# Tuning a minibinder against a CENP-V/GFA domain-containing protein

The target is a CENP-V/GFA domain-containing protein. The site takes in an alanine-rich helix near its C-terminus and a neighbouring surface of hydrophobic and acidic side chains.

Target sequence: MAAADKSLSGGCLCGAVRFAAVPEKLEMDVCHCGMCRKWSGGTFMAVPCTGVTVVDDTALGVYPSSDWGERVFCKTCGSSLFWRLRGGDGHVAVSMQSFDDLSSFTFTEEIFIDEKPALYVFAGERTRKTGAQVVAEFAAKQAG

Starting minibinder, 66 residues: SKKAKKIKNKKLRRAYERVERLGKRLKKKYGFPRHEFMQSMIQDMARDGSISGLEELAELFEEYLQ

Computed backbone of the complex, before any changes:
């Protein structure tokens, strides 16, 4: 469980973007999908959050990656920060590495494992799901 | 759909259209309040060119519709 203060702080490389975010759980997923890889230049190490507040949004760049989703980055230094719904409900995937203190997160899941290049692996054991499994489980949760 | 019409690769378009149809059936059967989240993820898979991923998803959707 998070401490009494559920809001965690972070920012981009250059400091132009500062944020506070509320994680749903102190867990990190890695997304291996092609868009996440090209956008982040690696893998997108994401913490699902229920809310994000940005202090000064003038340095934010926004790329509408789909009709419903967008990727948010710092225009000054290029740091990839958030994936979120366009016009959304406050649910945001926040770059784990952009938080000031990384020590409380646990690496619990890899998603879109079917799109991961064979060139590398993350050490350790954890849940791994294909993209189809992720979408189907989302649909099943809505049904259940 | 308008999104499917933008997909030039025929196999990718067919796989996407199949998933769209099954997704609409799931919404009708189970009443998804967050259908747009599911559509965003499906669009991301199509954007990545993942024909086999979309085909796997269609098979999983068919299992849920059983």
């Amino acid at each position: 469980m998070a401490a009494a203060d559920k809001s965690l702080s972070g920012g981009c490389l250059c400091g132009a973007v500062r944020f506070a975010a509320v994680p749903e759980k102190l867990e990190m997923d890695v997304c291996h999908c092609g868009m996440c890889r090209k956008w982040s230049g690696g893998t997108f190490m994401a913490v699902p959050c229920t809310g994000v507040t940005v202090v000064d949004d003038t340095a934010l760049g926004v790329y509408p990656s789909s009709d419903w989703g967008e990727r948010v980055f710092c225009k000054t230094c290029g740091s990839s920060l958030f994936w979120r719904l366009r016009g959304g409900d406050g649910h945001v995937a926040v770059s784990m590495q952009s938080f000031d203190d990384l020590s409380s997160f646990t690496f619990t899941e890899e998603i879109f494992i079917d799109e991961k290049p064979a060139l590398y692996v993350f050490a350790g054991e954890r849940t791994r799901k294909t993209g189809a499994q992720v979408v189907a489980e989302f649909a099943a949760k809505q049904a259940g | 759909s308008k999104k499917a019409k933008k997909i030039k690769n025929k196999k990718l378009r067919r796989a996407y259209e199949r998933v769209e149809r099954l997704g609409k059936r799931l919404k009708k059967k189970y009443g998804f309040p967050r259908h747009e989240f599911m559509q965003s993820m499906i669009q991301d898979m199509a954007r990545d060119g993942s024909i086999s991923g979309l085909e796997e998803l269609a098979e999983l959707f068919e299992e849920y519709l059983q």

All structures and outcomes here are model predictions, untested by experiment. Each design is built on and compared with the working design, meaning the best so far. Mutations are always in the binder, and target residues are labelled as such.

## 1. R34N+S40N+D48M

Set against the start, this variant comes out about even in predicted affinity. It removes charges from loop position 34 and helix 3 position 48, and swaps a hydroxyl for an amide at 40. Neither binder docks reliably, so there are no contacts to compare, and the start remains the working design.

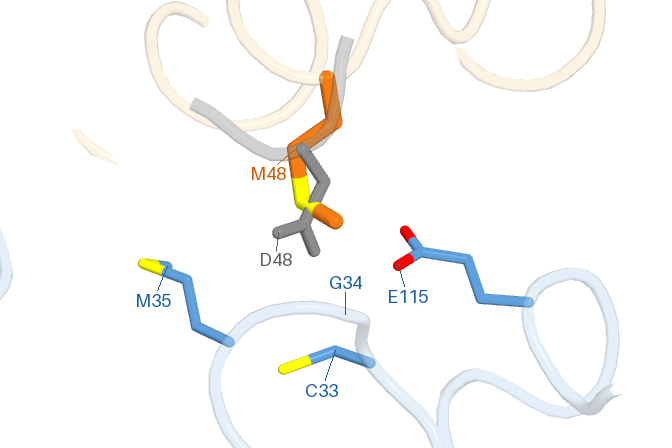
D48M near target C33, G34, M35 and E115, with the old side chain gray, the new one orange and target residues blue. Here and below, any dashes link polar atoms that lie close in one sampled model; the text follows the consensus of the predictions, so the two can differ.

## 2. Y64M

The Y64M variant shows greatly improved predicted binding. The binder now takes a defined position, with M64 in helix 4 resting on target A139 and A140. A flexible, nonpolar methionine plausibly fits these small alanines better than a bulky tyrosine. Y64M is kept.

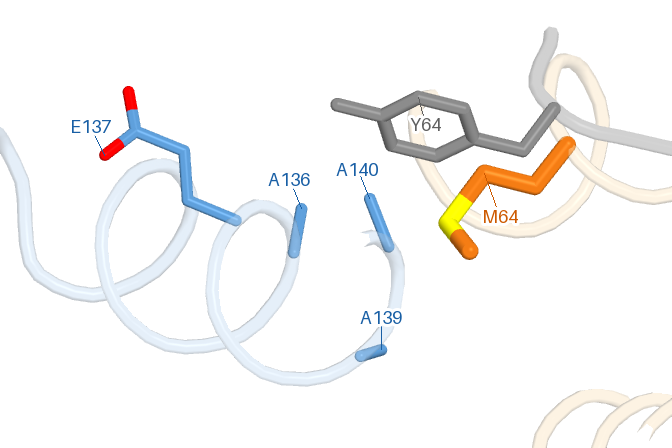
Y64M beside target A136, E137, A139 and A140.

## 3. M45Y

For M45Y, predicted affinity falls sharply relative to the working design. M45, in helix 3, lies against target F112 and G131, whereas the tyrosine variant cannot be placed with confidence. The rigid ring may not fit so near the target backbone. M45 stays.

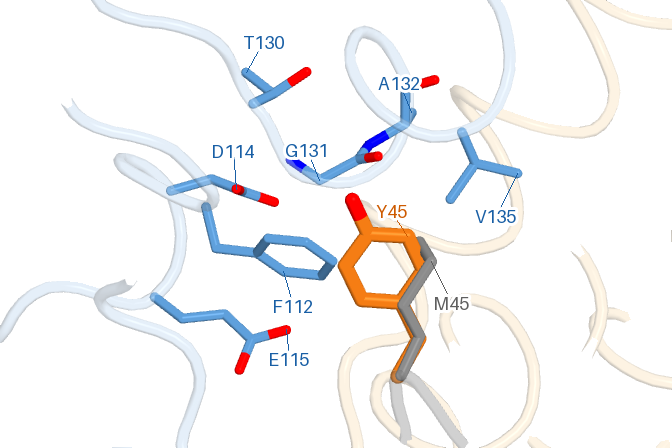
M45Y laid onto the earlier design's pose, near target F112, G131 and V135.

## 4. M41Y

Following M41Y, the modelled complex is much less stable. M41, in helix 3, contacts target V135 and F138, while tyrosine meets target F112, G131 and V135. The binder shifts: its F37 trades target W83 and L85 for W68, and its K3 loses a salt bridge to target D67. The ring seems to fit only by displacing the binder, so M41 stays.

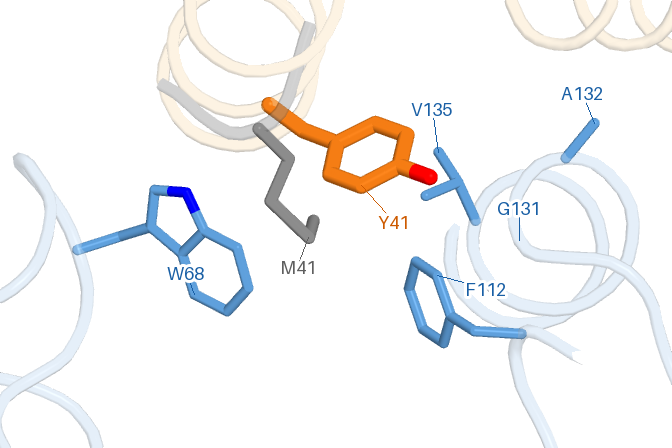
M41Y near target W68, F112, G131 and V135, with the old binder laid onto the new pose.

## 5. M38Y

The computed affinity of M38Y comes out far behind the working design's. M38, also in helix 3, nestles against target V135, F138 and A139, and with tyrosine no reliable binding mode remains. This nonpolar patch probably has little room for a ring and its hydroxyl. The mutation is dropped.

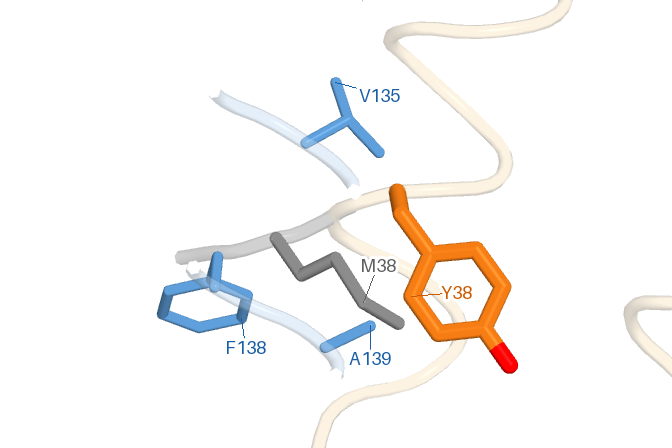
M38Y with target V135, F138 and A139.

## 6. D48L

The D48L variant shows essentially unchanged predicted binding. D48, in helix 3, hydrogen-bonds to the backbone of target G34 and M35 but sits near the like charge of target E115. Leucine simply leans on target G34 and M35, while binder Q43 and M45 lose some packing. Relief of repulsion may offset these losses. D48 stays.

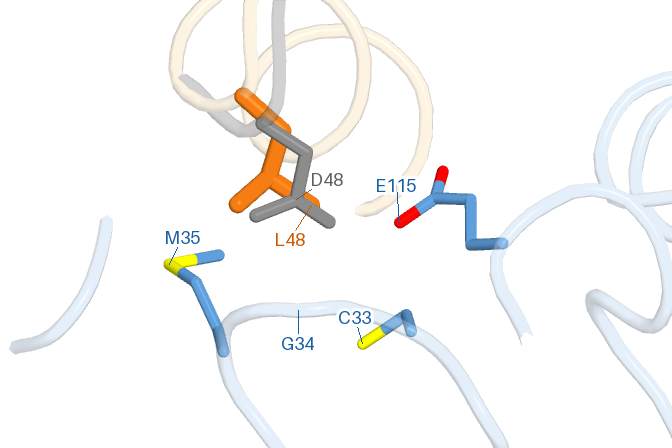
D48L beside target C33, G34, M35 and E115.

## 7. E36P+Q39R+Q43N

For this helix 3 triple mutant, predicted affinity falls. Positions 36 and 39 still contact target W68. However, Q43 lies along target S66, D67 and W68 and hydrogen-bonds to that aspartate, which the shorter N43 only grazes. Binder M38, M41 and M45 also lose packing. Lost reach is a plausible cause, though no mutation is isolated, and none is kept.

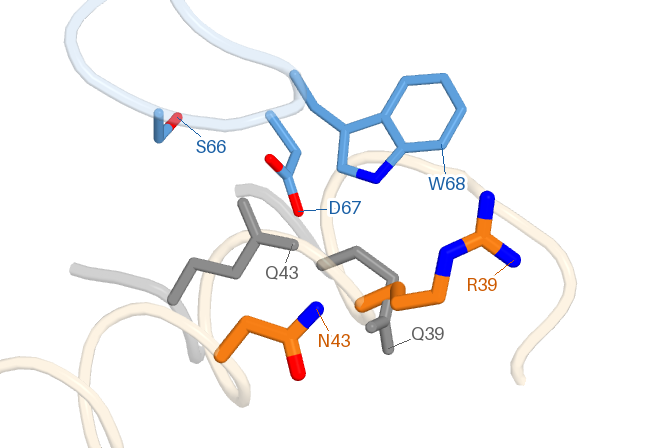
Q43N and Q39R near target S66, D67 and W68.

## 8. S50N

Following S50N, the complex is predicted to be more stable. Loop residue S50 hardly reaches target D114 and E115, whereas asparagine hydrogen-bonds to both and rests against the glutamate. Its longer side chain apparently brings a hydrogen-bond donor within range of the acidic pair. S50N joins the working design.

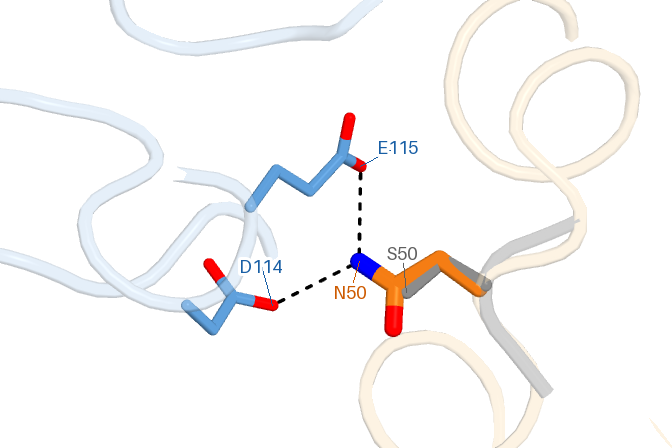
S50N beside target D114 and E115.

## 9. R34Y+E36L+L57W

In predicted affinity, this variant comes out far behind the working design. Beforehand, R34 forms a salt bridge with target D89, E36 touches target W68, and L57 in helix 4 sits against target A132, V135 and A136. Afterwards the binder has no dependable placement. Tryptophan could be crowding the target helix, but the three effects cannot be separated. All are dropped.

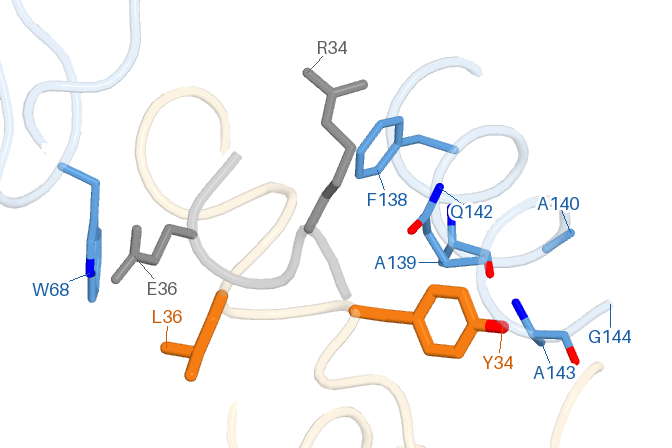
R34Y and E36L laid onto the earlier design's pose, near target W68, F138 and Q142.

## 10. R34D

The R34D variant shows about the same modelled binding. Arginine pairs with target D89 and contacts target H91, F138 and Q142. Aspartate makes no lasting contact, and binder M41 also leaves target F138. The contacts do not explain why this costs so little. R34 stays.

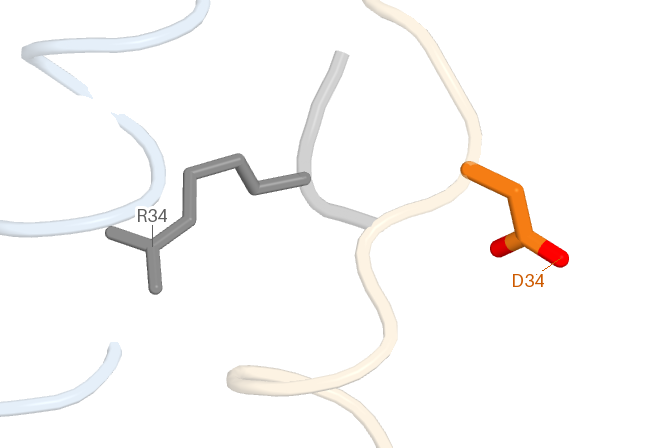
R34D with the old binder laid onto the new pose and no target residue close enough to draw.

## 11. F32L

For F32L, predicted affinity rises. This loop residue moves its contacts from target A139 and Q142 to target Q142 and A143, and binder F61 gains contact with target V135. The smaller side chain may let the binder settle more snugly along the target helix. F32L is carried forward.

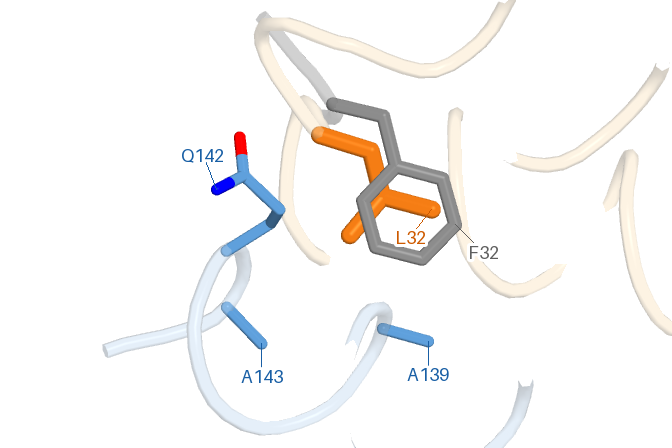
F32L beside target A139, Q142 and A143.

## 12. E36P+F37L+Q39M

Following these helix 3 mutations, the modelled complex is about equally stable. Positions 36 and 39 stay on target W68. L37 keeps target W83 and F138 but gives up target L85, which P36 picks up. Binder H35 and M41 gain contacts while P33 and R34 lose some, so the changes may cancel. The working design is unchanged.

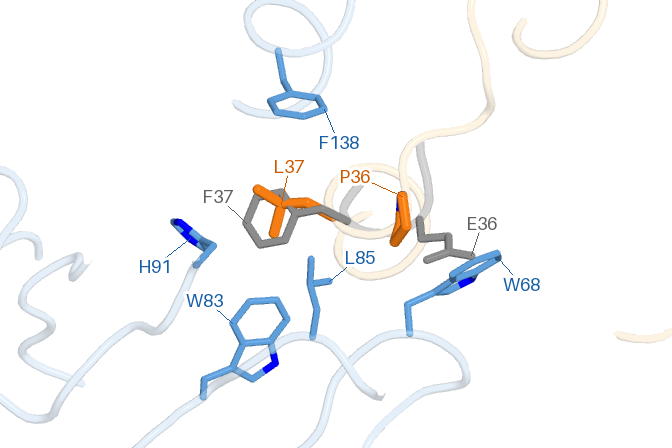
F37L and E36P among target W68, W83, L85, H91 and F138.

## 13. M38L+D44Y+N50R

The computed affinity of this variant comes out ahead of the working design's. L38 keeps target F138 and A139 but leaves target V135. In helix 3, Y44 gives up the aspartate's salt bridge to target R71 and contacts target W68 as well as M35. R50 replaces the asparagine's hydrogen bonds with a salt bridge to target E115.

Binder F37 and M41 also gain target W68, and S40 gains target D67, although binder K3 and R34 lose their salt bridges. Better burial of the tryptophan may outweigh those losses, but the credit belongs to the set. All three are kept.

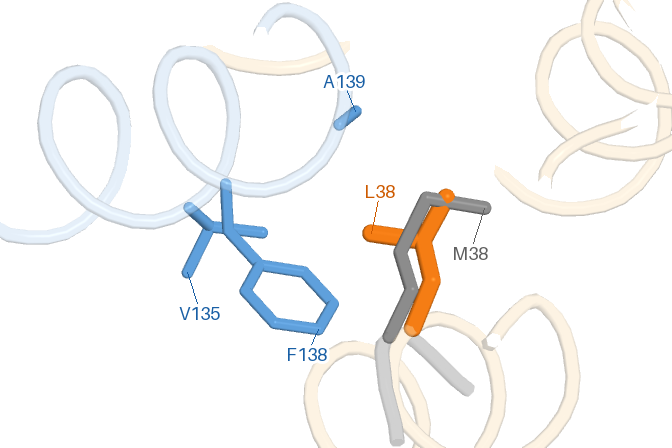
M38L near target V135, F138 and A139, with the old binder laid onto the new pose.

## 14. R34N

The R34N variant shows greatly reduced predicted binding. Asparagine retains arginine's contacts with target F138 and Q142 and even adds a hydrogen bond to the latter, so local contacts do not explain the drop. Changes elsewhere may contribute: binder Y44 moves from target W68 to target G34 and E115, and binder S40 and M41 lose packing. R34 stays.

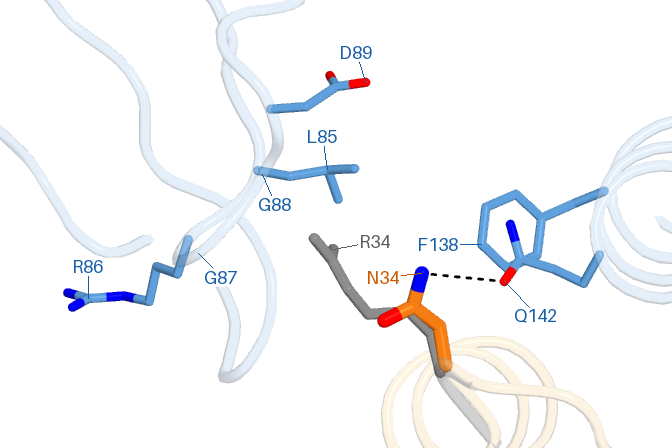
R34N near target L85 through D89, F138 and Q142.

## 15. L32I+R34G+F61I

For this variant, expected affinity falls steeply. I32 and G34 only brush target Q142, losing target A143 and F138 respectively, and position 61 in helix 4 comes away from target A139. Binder L38 also loses its hold on the target helix. Glycine's flexibility and isoleucine's different shape could each loosen the fit. None is kept.

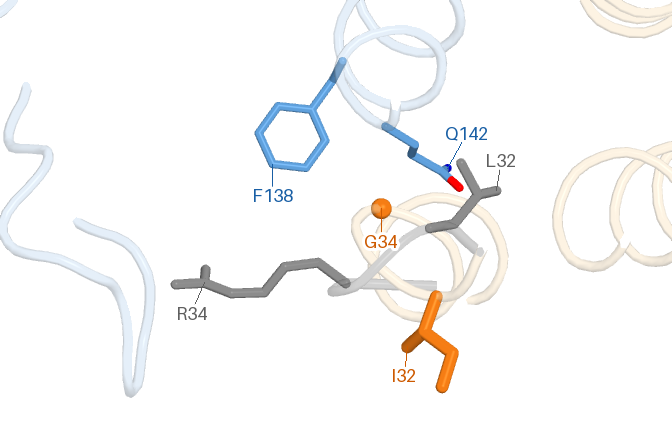
R34G and L32I near target F138 and Q142, with the old binder laid onto the new pose.

## 16. R34K+Y44D+R50N

Following these mutations, the predicted complex is less stable. K34 keeps arginine's contacts and adds a salt bridge to target D89, while N50 trades the bridge to target E115 for hydrogen bonds. D44 keeps target M35 but loses target W68, which binder F37 and M41 also leave, although E36 regains it. This fits the idea that hydrophobic cover on the tryptophan matters, without isolating it. The working design stands.

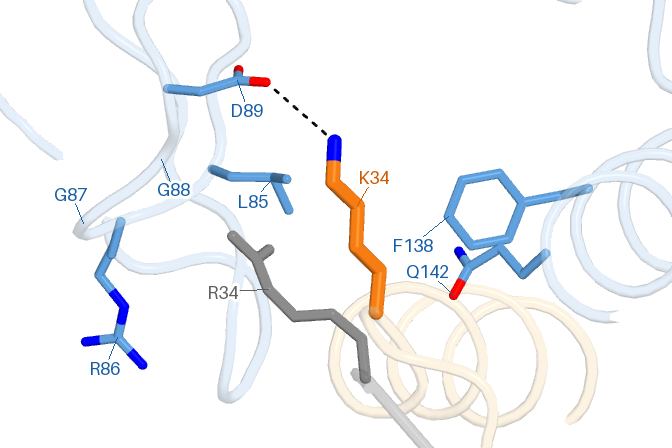
R34K near target L85 through D89, F138 and Q142.

## The resulting binder

The best overall is design 13, which carries F32L+M38L+D44Y+S50R+Y64M relative to the start. It is predicted to bind far better than the start, with a confidently modelled interface.

Final sequence: SKKAKKIKNKKLRRAYERVERLGKRLKKKYGLPRHEFLQSMIQYMARDGRISGLEELAELFEEMLQ

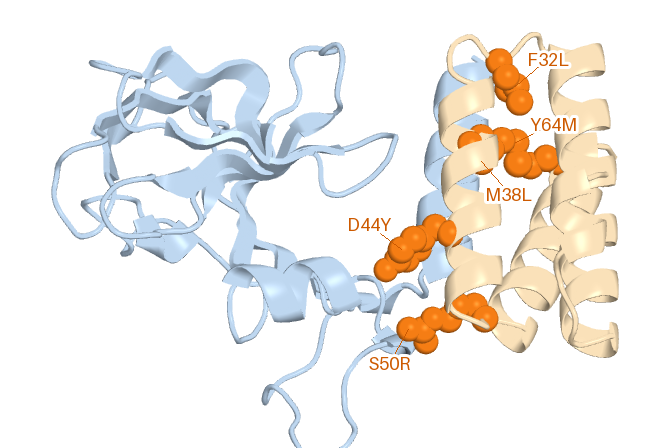
The whole final complex, with the target pale blue, the binder pale orange and side chains that differ from the start as orange spheres.

## What this target wants

Along the target's C-terminal helix, the predictions favor a nonpolar face built from binder L32, L38, M41, L57, L60, F61 and M64. Single mutations support leucine over phenylalanine at 32 and methionine over tyrosine at 64.

Around target W68, they favor hydrophobic cover from binder F37, M41 and Y44, with S40 hydrogen-bonding to target D67. Near target E115, they favor a donor with enough reach at binder position 50, either asparagine or arginine. The support for L38, Y44 and R50 comes only from combined mutations.

The predictions argue against tyrosine at binder positions 38, 41 and 45. They also favor leaving R34 alone in the final design: aspartate is tolerated in an earlier background, but asparagine is very costly in this one, despite its extra hydrogen bond.